# Mutating a nanobody against Arabidopsis glycosyltransferase family protein 64 C3

The target is glycosyltransferase family protein 64 C3 from Arabidopsis thaliana.

Target sequence: DPDPCDATNQREFQKLRSDQITVLINGYSEYRIPLLQTIVASYSSSSIVSSILVLWGNPSTPDQLLDQLYQNLTQYSPGSASISLIQQSSSSLNARFLPRSSVDTRAVLICDDDVEIDQRSLEFAFSVWKSNPDRLVGTFVRSHGFDLQGKEWIYTVHPDKYSIVLTKFMMMKQDYLFEYSCKGGVEMEEMRMIVDQMRNCEDILMNFVAADRLRAGPIMVGAERVRDWGDARNEEVEERVRDVGLSSRRVEHRKRRGNCIREFHRVMGKMPLMYSYGKVVNSVGEQGLCRKAGKLVFCDRD

Starting nanobody, numbered sequentially along the chain: QVQLQESGGGLVQPGGSLRLSCAASGFTFSDYWMSWVRQAPGEGREWVSDISGSGGYTYYADSVKGRFTIARDNVKNTLYLLMDSLKSDDTAVYYCARELYYDSRGEGYFDYWGQGTQVTVSS

The two are predicted to dock like this:
């Protein structure tokens, strides 16, 4: 797309496909290509997935490897979804949210290259989104908080509330791509620049955009089977030592993302993030636990 | 083609100072966060410090905060670690690493590493 912010390319919501989604999945690491191929194949097999756009953000990747990746993606993905590999012109994380004329569905799924979810849970998430099309819907959540001792906003996990959906699995209305990338004037330009400087936090900024527009928090959905292969570093072989994450960096990561929240608050002059409570699950009658014959079981189950 | 080479390690007395350097080539240095990571004999790797591409943001592990300073020179494509008030616990091989950026994974990782430089603080 020559100008992703050309407003004449935006379609009315009502004219977009309502029965399917477009998957936008980031890829960066050559090490993760086998996992990326597995995840794309999984999404491609779902009847609700119209197309999958693999957004390749590593400018150092040789063209020969990208050609092989595309061949593998199409060869090993047996479903009917169309698959595209898009070599991004920059390494900016903001680019994952660029509007694209090929997106013809009302919903987009933003996801990472290391999370698997089963088909029933994908369909359930889409059902929840269809009932709440202006909300961000996802399976992984975090929170903002206010640290009273330090008198500053922080990035954290609360046990009973959340305000941030992660791009591990984030389903949203496709026009949020335009909102994030093309609107908001100088404030959004500065906040997108902060994402570039931090090389992080594009997901938090999207949550700011959605919360500010809607005045409501996101929706967490439960999943029957979720595999978060981001922690698969526990199973990596020795020759892949260079790609090993360091657990000691969790504190730094939280501080860096907290700094993003503080910077976005400073630029906007307000805190638009809103808390949501509770998780939507694909179950009826699983209320409470009762002791029957020495076992804990759901009370409504015979 | 990405290359990182550390230098400046050596033997130093407790309380002493050392400056480590890491020469970078094969990529646009100013676009990437860079880290120092250390590994003592028989122990796992410990992240020490990182710095943004522009140099505007720095973070330190609690074990070195106030004693170590990370810096970069984007004209010379060089990363530095200034180490003051060195302790025997600082004895380790120090590695320069390029951060592969990530979004929501919660943990970062490094796609390229140097060969390391030995720092020994004699007791």
């Amino acid at each position: 797309d020559p100008d992703p912010c050309d407003a004449t390319n935006q379609r009315e919501f009502q004219k977009l496909r309502s029965d399917q989604i477009t998957v936008l999945i980031n890829g960066y690491s050559e090490y993760r290509i086998p996992l990326l191929q597995t995840i794309v194949a999984s999404y491609s097999s779902s009847s609700i997935v119209s197309s999958i756009l693999v957004l390749w953000g590593n400018p150092s990747t040789p063209d020969q490897l990208l050609d092989q990746l595309y061949q593998n993606l199409t060869q090993y993905s047996p479903g009917s979804a169309s698959i595209s590999l898009i070599q991004q012109s920059s390494s900016s994380l903001n680019a994952r949210f660029l509007p694209r004329s090929s997106v013809d569905t009302r919903a987009v799924l933003i996801c990472d290259d290391d999370v698997e979810i089963d088909q029933r849970s994908l369909e359930f998430a889409f059902s929840v989104w269809k009932s709440n099309p202006d909300r961000l819907v996802g399976t992984f959540v975090r929170s903002h908080g206010f640290d009273l001792q330090g008198k500053e906003w922080i990035y954290t996990v609360h046990p009973d509330k959340y305000s941030i959906v992660l791009t591990k699995f984030m389903m949203m209305k496709q026009d949020y791509l335009f909102e994030y990338s093309c609107k908001g004037g100088v404030e959004m330009e500065e906040m997108r620049m902060i994402v570039d400087q931090m090389r992080n936090c594009e997901d938090i900024l999207m949550n700011f955009v959605a919360a500010d527009r809607l005045r409501a928090g996101p929706i967490m959905v439960g999943a029957e089977r979720v595999r978060d292969w981001g922690d698969a570093r526990n199973e990596e072989v020795e020759e892949r030592v260079r790609d090993v994450g360091l657990s000691s960096r969790r504190v730094e990561h939280r501080k860096r993302r907290g700094n993003c929240i503080r910077e976005f608050h400073r630029v906007m002059g307000k805190m638009p993030l809103m808390y949501s409570y509770g998780k939507v699950v694909n179950s009826v009658g699983e209320q409470g636990l009762c002791r029957k014959a020495g076992k804990l079981v759901f009370c409504d189950r015979d | 083609q990405v290359q990182l080479q550390e230098s400046g390690g050596g033997l130093v007395q407790p309380g002493g100072s050392l400056r480590l350097s890491c020469a970078a080539s094969g990529f646009t240095f100013s676009d990437y966060w860079m880290s120092w990571v250390r590994q003592a004999p028989g122990e796992g790797r410990e992240w020490v410090s990182d710095i943004s591409g522009s140099g505007g943001y720095t973070y330190y592990a609690d074990s070195v905060k106030g004693r170590f300073t990370i810096a970069r020179d984007n004209v010379k494509n060089t990363l530095y670690l200034l180490m003051d008030s060195l302790k025997s616990d600082d004895t380790a091989v120090y590695y320069c690493a390029r951060e592969l950026y990530y979004d929501s994974r919660g943990e970062g990782y490094f796609d390229y590493w140097g060969q390391g430089t030995q720092v020994t603080v004699s007791s």

Every structure here is computed, and every outcome is read from those models rather than measured.

## Round 1: R105S, G108P

These CDR3 mutations leave predicted affinity about the same. Binder R105 forms a salt bridge with target D114 but sits near the target's positive R32. Serine instead hydrogen-bonds to target K168 and the G230 backbone, while the proline rests against target R249 and the pose shifts. Gains and losses may cancel, and the starting design remains the incumbent.

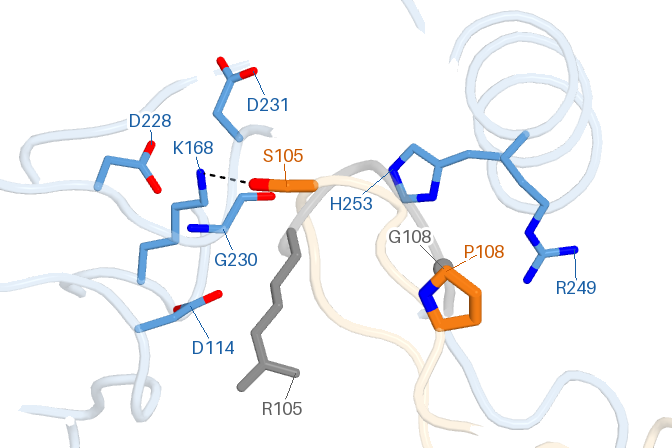
R105S and G108P, with old side chains gray, new ones orange, and target residues including D114, K168, G230 and R249 blue. These views use one predicted model apiece and draw its polar contacts as dashes; the text counts only contacts that most of the models share.

## Round 2: Y101L

Y101L, in CDR3, is predicted to boost binding slightly. Tyrosine touches target Y28, S91, L93 and R199, whereas leucine keeps only S91 and R199. The neighboring binder Y102 now meets target Y28 and hydrogen-bonds to target N26, so the smaller side chain may let its neighbor settle. This variant becomes the incumbent.

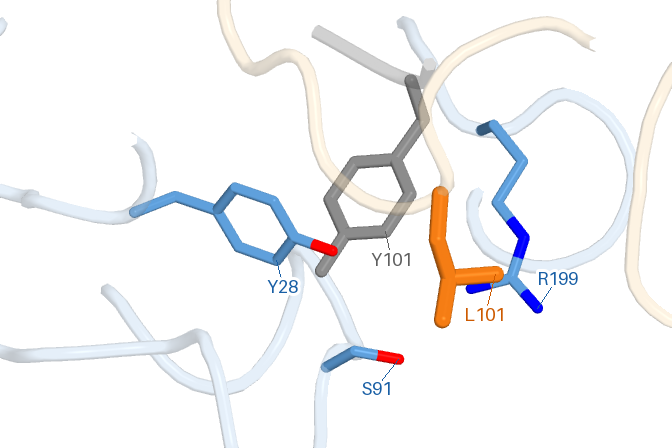
Y101L with target Y28, S91 and R199, the old binder overlaid on the new pose.

## Round 3: D50E, L101Y, R105S

With D50E in CDR2 and L101Y and R105S in CDR3, predicted affinity decreases sharply. Glutamate preserves the aspartate's salt bridges to target R249 and R256, so those contacts do not explain the drop. In the incumbent, binder R105 pairs with target D114 and D228, while serine merely touches target D231. The pose shifts, the restored tyrosine hydrogen-bonds to target R32, and binder Y102 loses target N26, Y28 and L93. This round alone cannot apportion the damage.

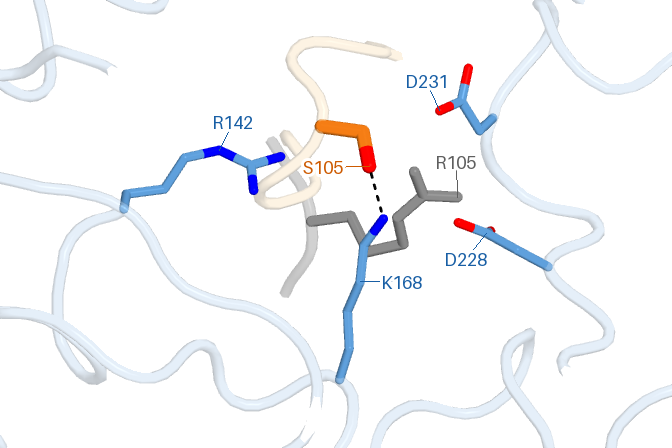
R105S with target K168, D228 and D231, the old binder overlaid on the new pose.

## Round 4: L101R, R105S

Pairing L101R with R105S has no clear effect on predicted binding. Binder position 101 moves from target S91 and R199 to Y28, and position 105 trades its salt bridges for a hydrogen bond to the target G230 backbone. Binder Y102 loses target N26, but a new salt bridge from binder E107 to target R250 may compensate. The incumbent stays.

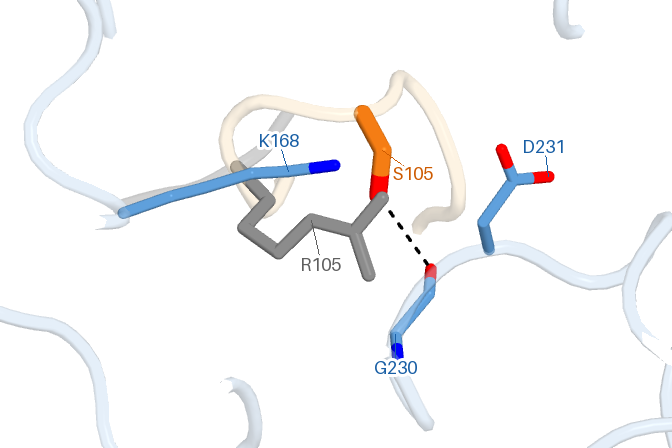
R105S with target K168, G230 and D231, the old binder overlaid on the new pose.

## Round 5: L101Y, R105S

L101Y with R105S is predicted to diminish binding slightly. In a shifted pose, tyrosine lies against target Y28, L93 and R199, and serine hydrogen-bonds to target K168. Binder Y102 loses target N26 and L93. This variant differs from round 3 only in keeping binder D50, which implicates D50E in that much larger drop: the charge is the same, so the extra length probably fits poorly.

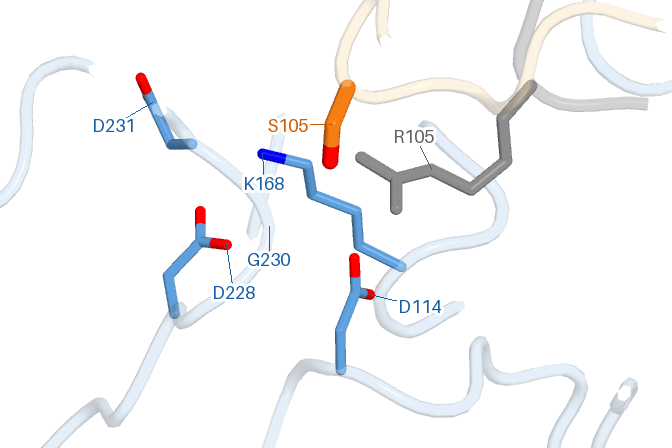
R105S with target D114, K168 and D228, the old binder overlaid on the new pose.

## Round 6: L101Y, R105Y

Predicted affinity decreases with L101Y and R105Y. Binder Y105 lies against target F140, R142, K168 and D228, without arginine's salt bridges. The pose shifts, and binder Y101 only grazes target R32 and D113. Comparison with round 5 suggests that a bulky ring at binder position 105 displaces the loop more than serine does.

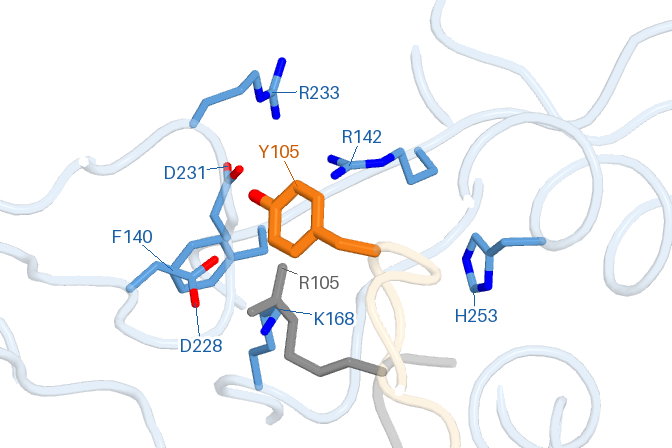
R105Y with target F140, R142, K168 and D228, the old binder overlaid on the new pose.

## Round 7: D50A, L101Y, R105S

Together, D50A, L101Y and R105S are predicted to diminish binding. Alanine gives up the salt bridges to target R249 and R256, and binder Y59 loses its hydrogen bond to target N259. The new tyrosine touches target Y28 and L93, while the serine makes only glancing contact. Since round 5 loses less without D50A, the acid at binder position 50 appears valuable against the target's arginines.

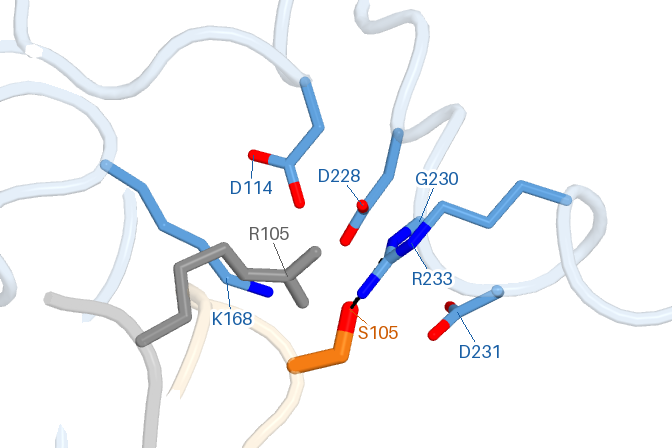
R105S with target D114, K168, G230 and D231, the old binder overlaid on the new pose.

## Round 8: Y59F, D103G, R105D

With Y59F in CDR2 and D103G and R105D in CDR3, predicted affinity increases. Phenylalanine loses the hydrogen bond to target N259 but still touches it, keeps target K255 and R256, and adds M198. Nearby, binder Y57 gains a hydrogen bond to target E263.

Glycine replaces an aspartate that has little contact with the target. The charge reversal at binder position 105 swaps salt bridges with target D114 and D228 for one with R250, although target D231 lies close. Any of these mutations could be responsible, and all pass into the new incumbent.

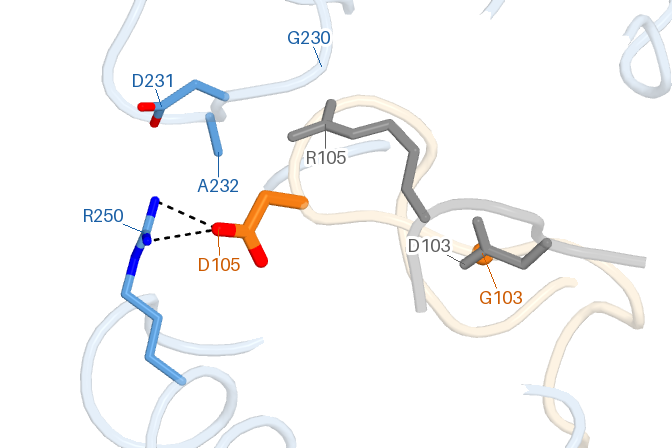
R105D and D103G with target G230, D231 and R250, the old binder overlaid on the new pose.

## Round 9: D105Q

D105Q leaves predicted affinity essentially unchanged. The salt bridge to target R250 and the close approach to target D231 give way to hydrogen bonds with target D112 and D114. A negative charge at binder position 105 therefore seems dispensable, though the incumbent keeps it.

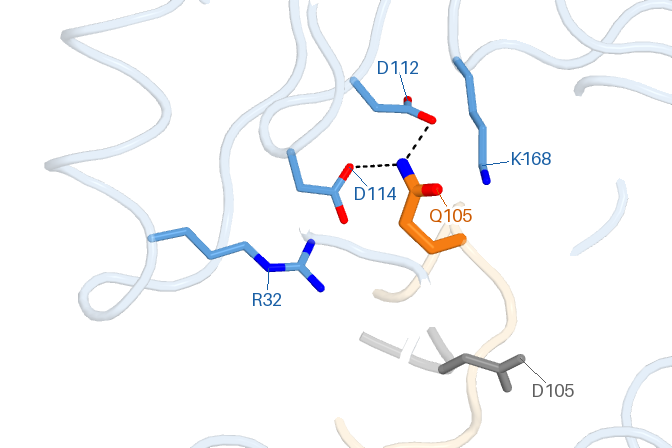
D105Q with target D112 and D114, the old binder overlaid on the new pose.

## Round 10: L101F, S104G, Y112H

Predicted binding holds level under the CDR3 mutations L101F, S104G and Y112H. Phenylalanine keeps target R199 and exchanges Y28 for S91 and L93. Serine's hydrogen bond to target R32 is replaced by glycine backbone bonds to target E202 and R257. Binder position 112 has no lasting contact either way. The shifted pose also separates binder Y102 from target Y28, perhaps offsetting any gain, and the incumbent stands.

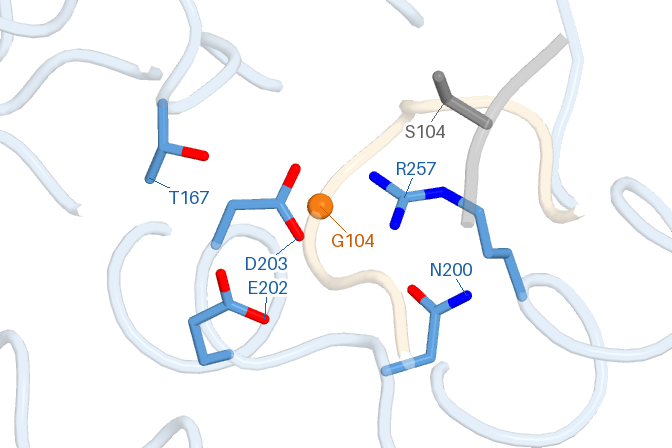
S104G with target E202 and R257, the old binder overlaid on the new pose.

## Round 11: G106K, Y109W

G106K and Y109W, both in CDR3, make little difference to predicted affinity. Binder position 106 leaves its backbone hydrogen bond with target G230 for contacts with target Y31 and R240. Tryptophan extends tyrosine's contact with target R249 to V244 and E252, but binder Y57 loses its hydrogen bond to target E263. Neither mutation is kept from this round.

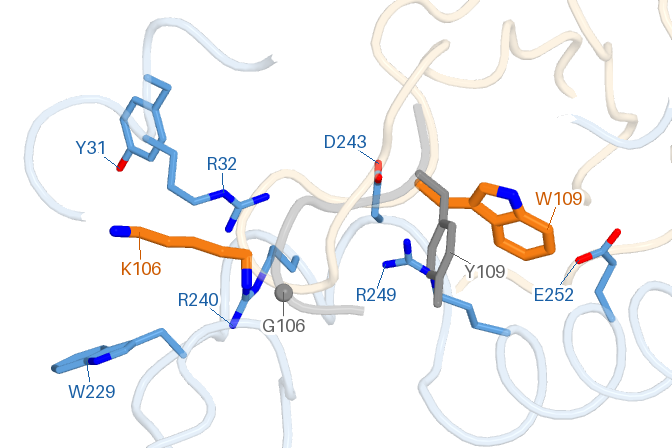
G106K and Y109W with target Y31, R240, R249 and E252.

## Round 12: S104G, G106K, Y112H

Combining S104G, G106K and Y112H is predicted neither to boost nor to diminish binding. As the pose shifts, the glycine backbone bonds to target N200, E202 and R257. Lysine forms salt bridges with target D112 and D114, though repulsion from target R32 may offset them. Histidine finds no stable partner, and the incumbent is unchanged.

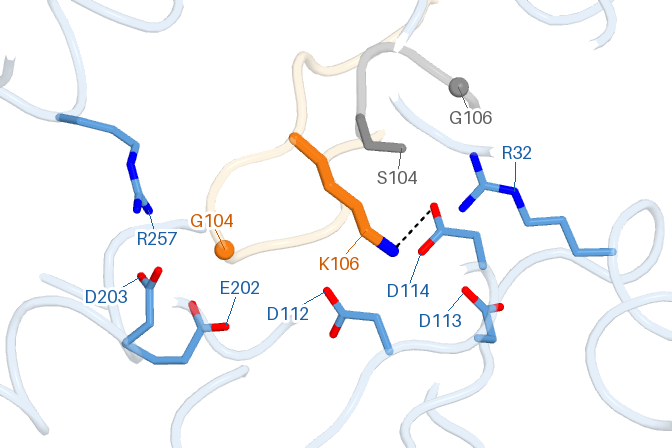
G106K and S104G with target R32, D112, D114, E202 and R257, the old binder overlaid on the new pose.

## Round 13: L101F, Y102E, S104G, Y109W

With L101F, Y102E, S104G and Y109W, predicted affinity stays about level. Glutamate retains tyrosine's contact with target Y28, adding a salt bridge to target R32 and a hydrogen bond to the S29 backbone. Phenylalanine covers target Y28, S91 and R199, and tryptophan spans target V244, S248, R249 and E252. Glycine gives up serine's bond to target R32, and binder D105 approaches the like-charged target D203, which may cancel the gains. The incumbent remains.

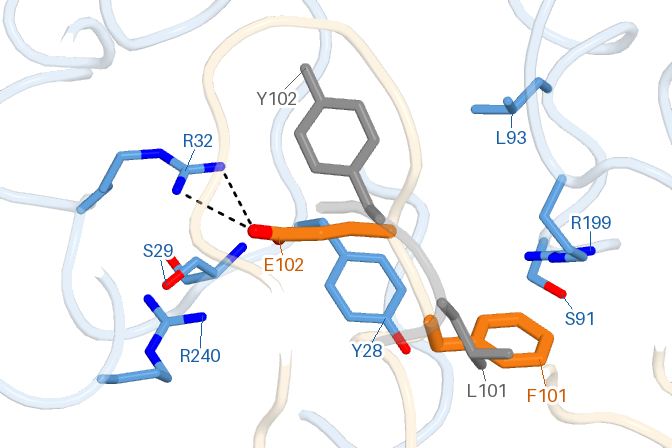
Y102E and L101F with target Y28, S29, R32, S91 and R199.

## Round 14: L101F, S104G, Y109W

L101F, S104G and Y109W are predicted to boost binding slightly. Binder F101 sits against target S91 and R199, adding a backbone hydrogen bond to the latter. The glycine backbone bonds to target R249 in place of serine's link to R32, and tryptophan again spans target V244, S248, R249 and E252. No mutation earns the credit alone, and all are kept. Only binder position 102 differs from round 13, suggesting a small preference for tyrosine over glutamate.

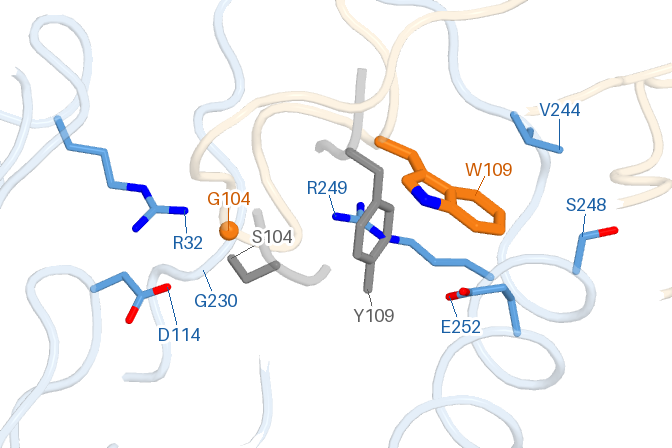
Y109W and S104G with target R32, V244, S248, R249 and E252.

## The resulting design

The round 14 variant is the overall best: QVQLQESGGGLVQPGGSLRLSCAASGFTFSDYWMSWVRQAPGEGREWVSDISGSGGYTFYADSVKGRFTIARDNVKNTLYLLMDSLKSDDTAVYYCARELFYGGDGEGWFDYWGQGTQVTVSS

It differs from the start by Y59F, Y101F, D103G, S104G, R105D and Y109W. Predicted affinity increases greatly over the starting nanobody, and the interface is modelled with confidence.

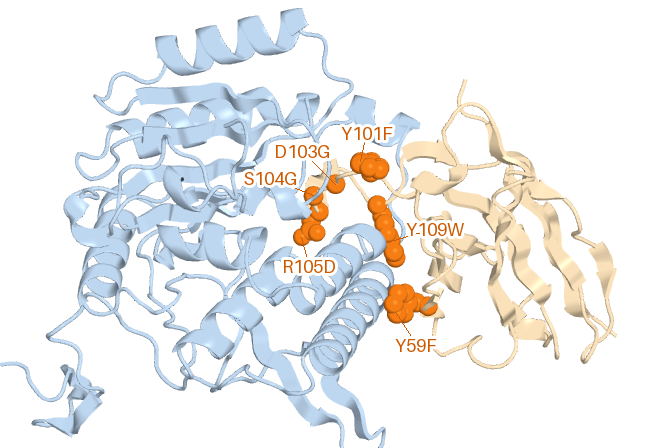
The final complex, with the target pale blue, the binder pale orange, and side chains that differ from the start as orange spheres.

## What this target wants from a binder

The predictions favor acids facing the target's basic helix: binder D50 and E99 pair with target R256, and binder D62 with target K255. Aromatic residues surround them. Binder W33, Y57 and F59 gather on target M198, with hydrogen bonds from W33 to the target backbone and from Y57 to target E263. Binder W109, F110 and W113 cover target V244.

In CDR3, the models favor leucine or phenylalanine at binder position 101 against target R199, and tyrosine at 102 against target Y28 and L93. Binder glycines 104, 106 and 108 offer backbone hydrogen bonds to target R249 and G230, while binder E107 pairs with target R32. Several of these residues arrive in groups or are never varied, so their individual worth is uncertain. Binder position 105 accepts glutamine about as well as aspartate.

The predictions argue against lengthening or removing the acid at binder position 50, against tyrosine at 105 and, more mildly, against tyrosine at 101. New CDR3 salt bridges often come with losses elsewhere and no predicted gain, so each is best judged together with the rest of the interface.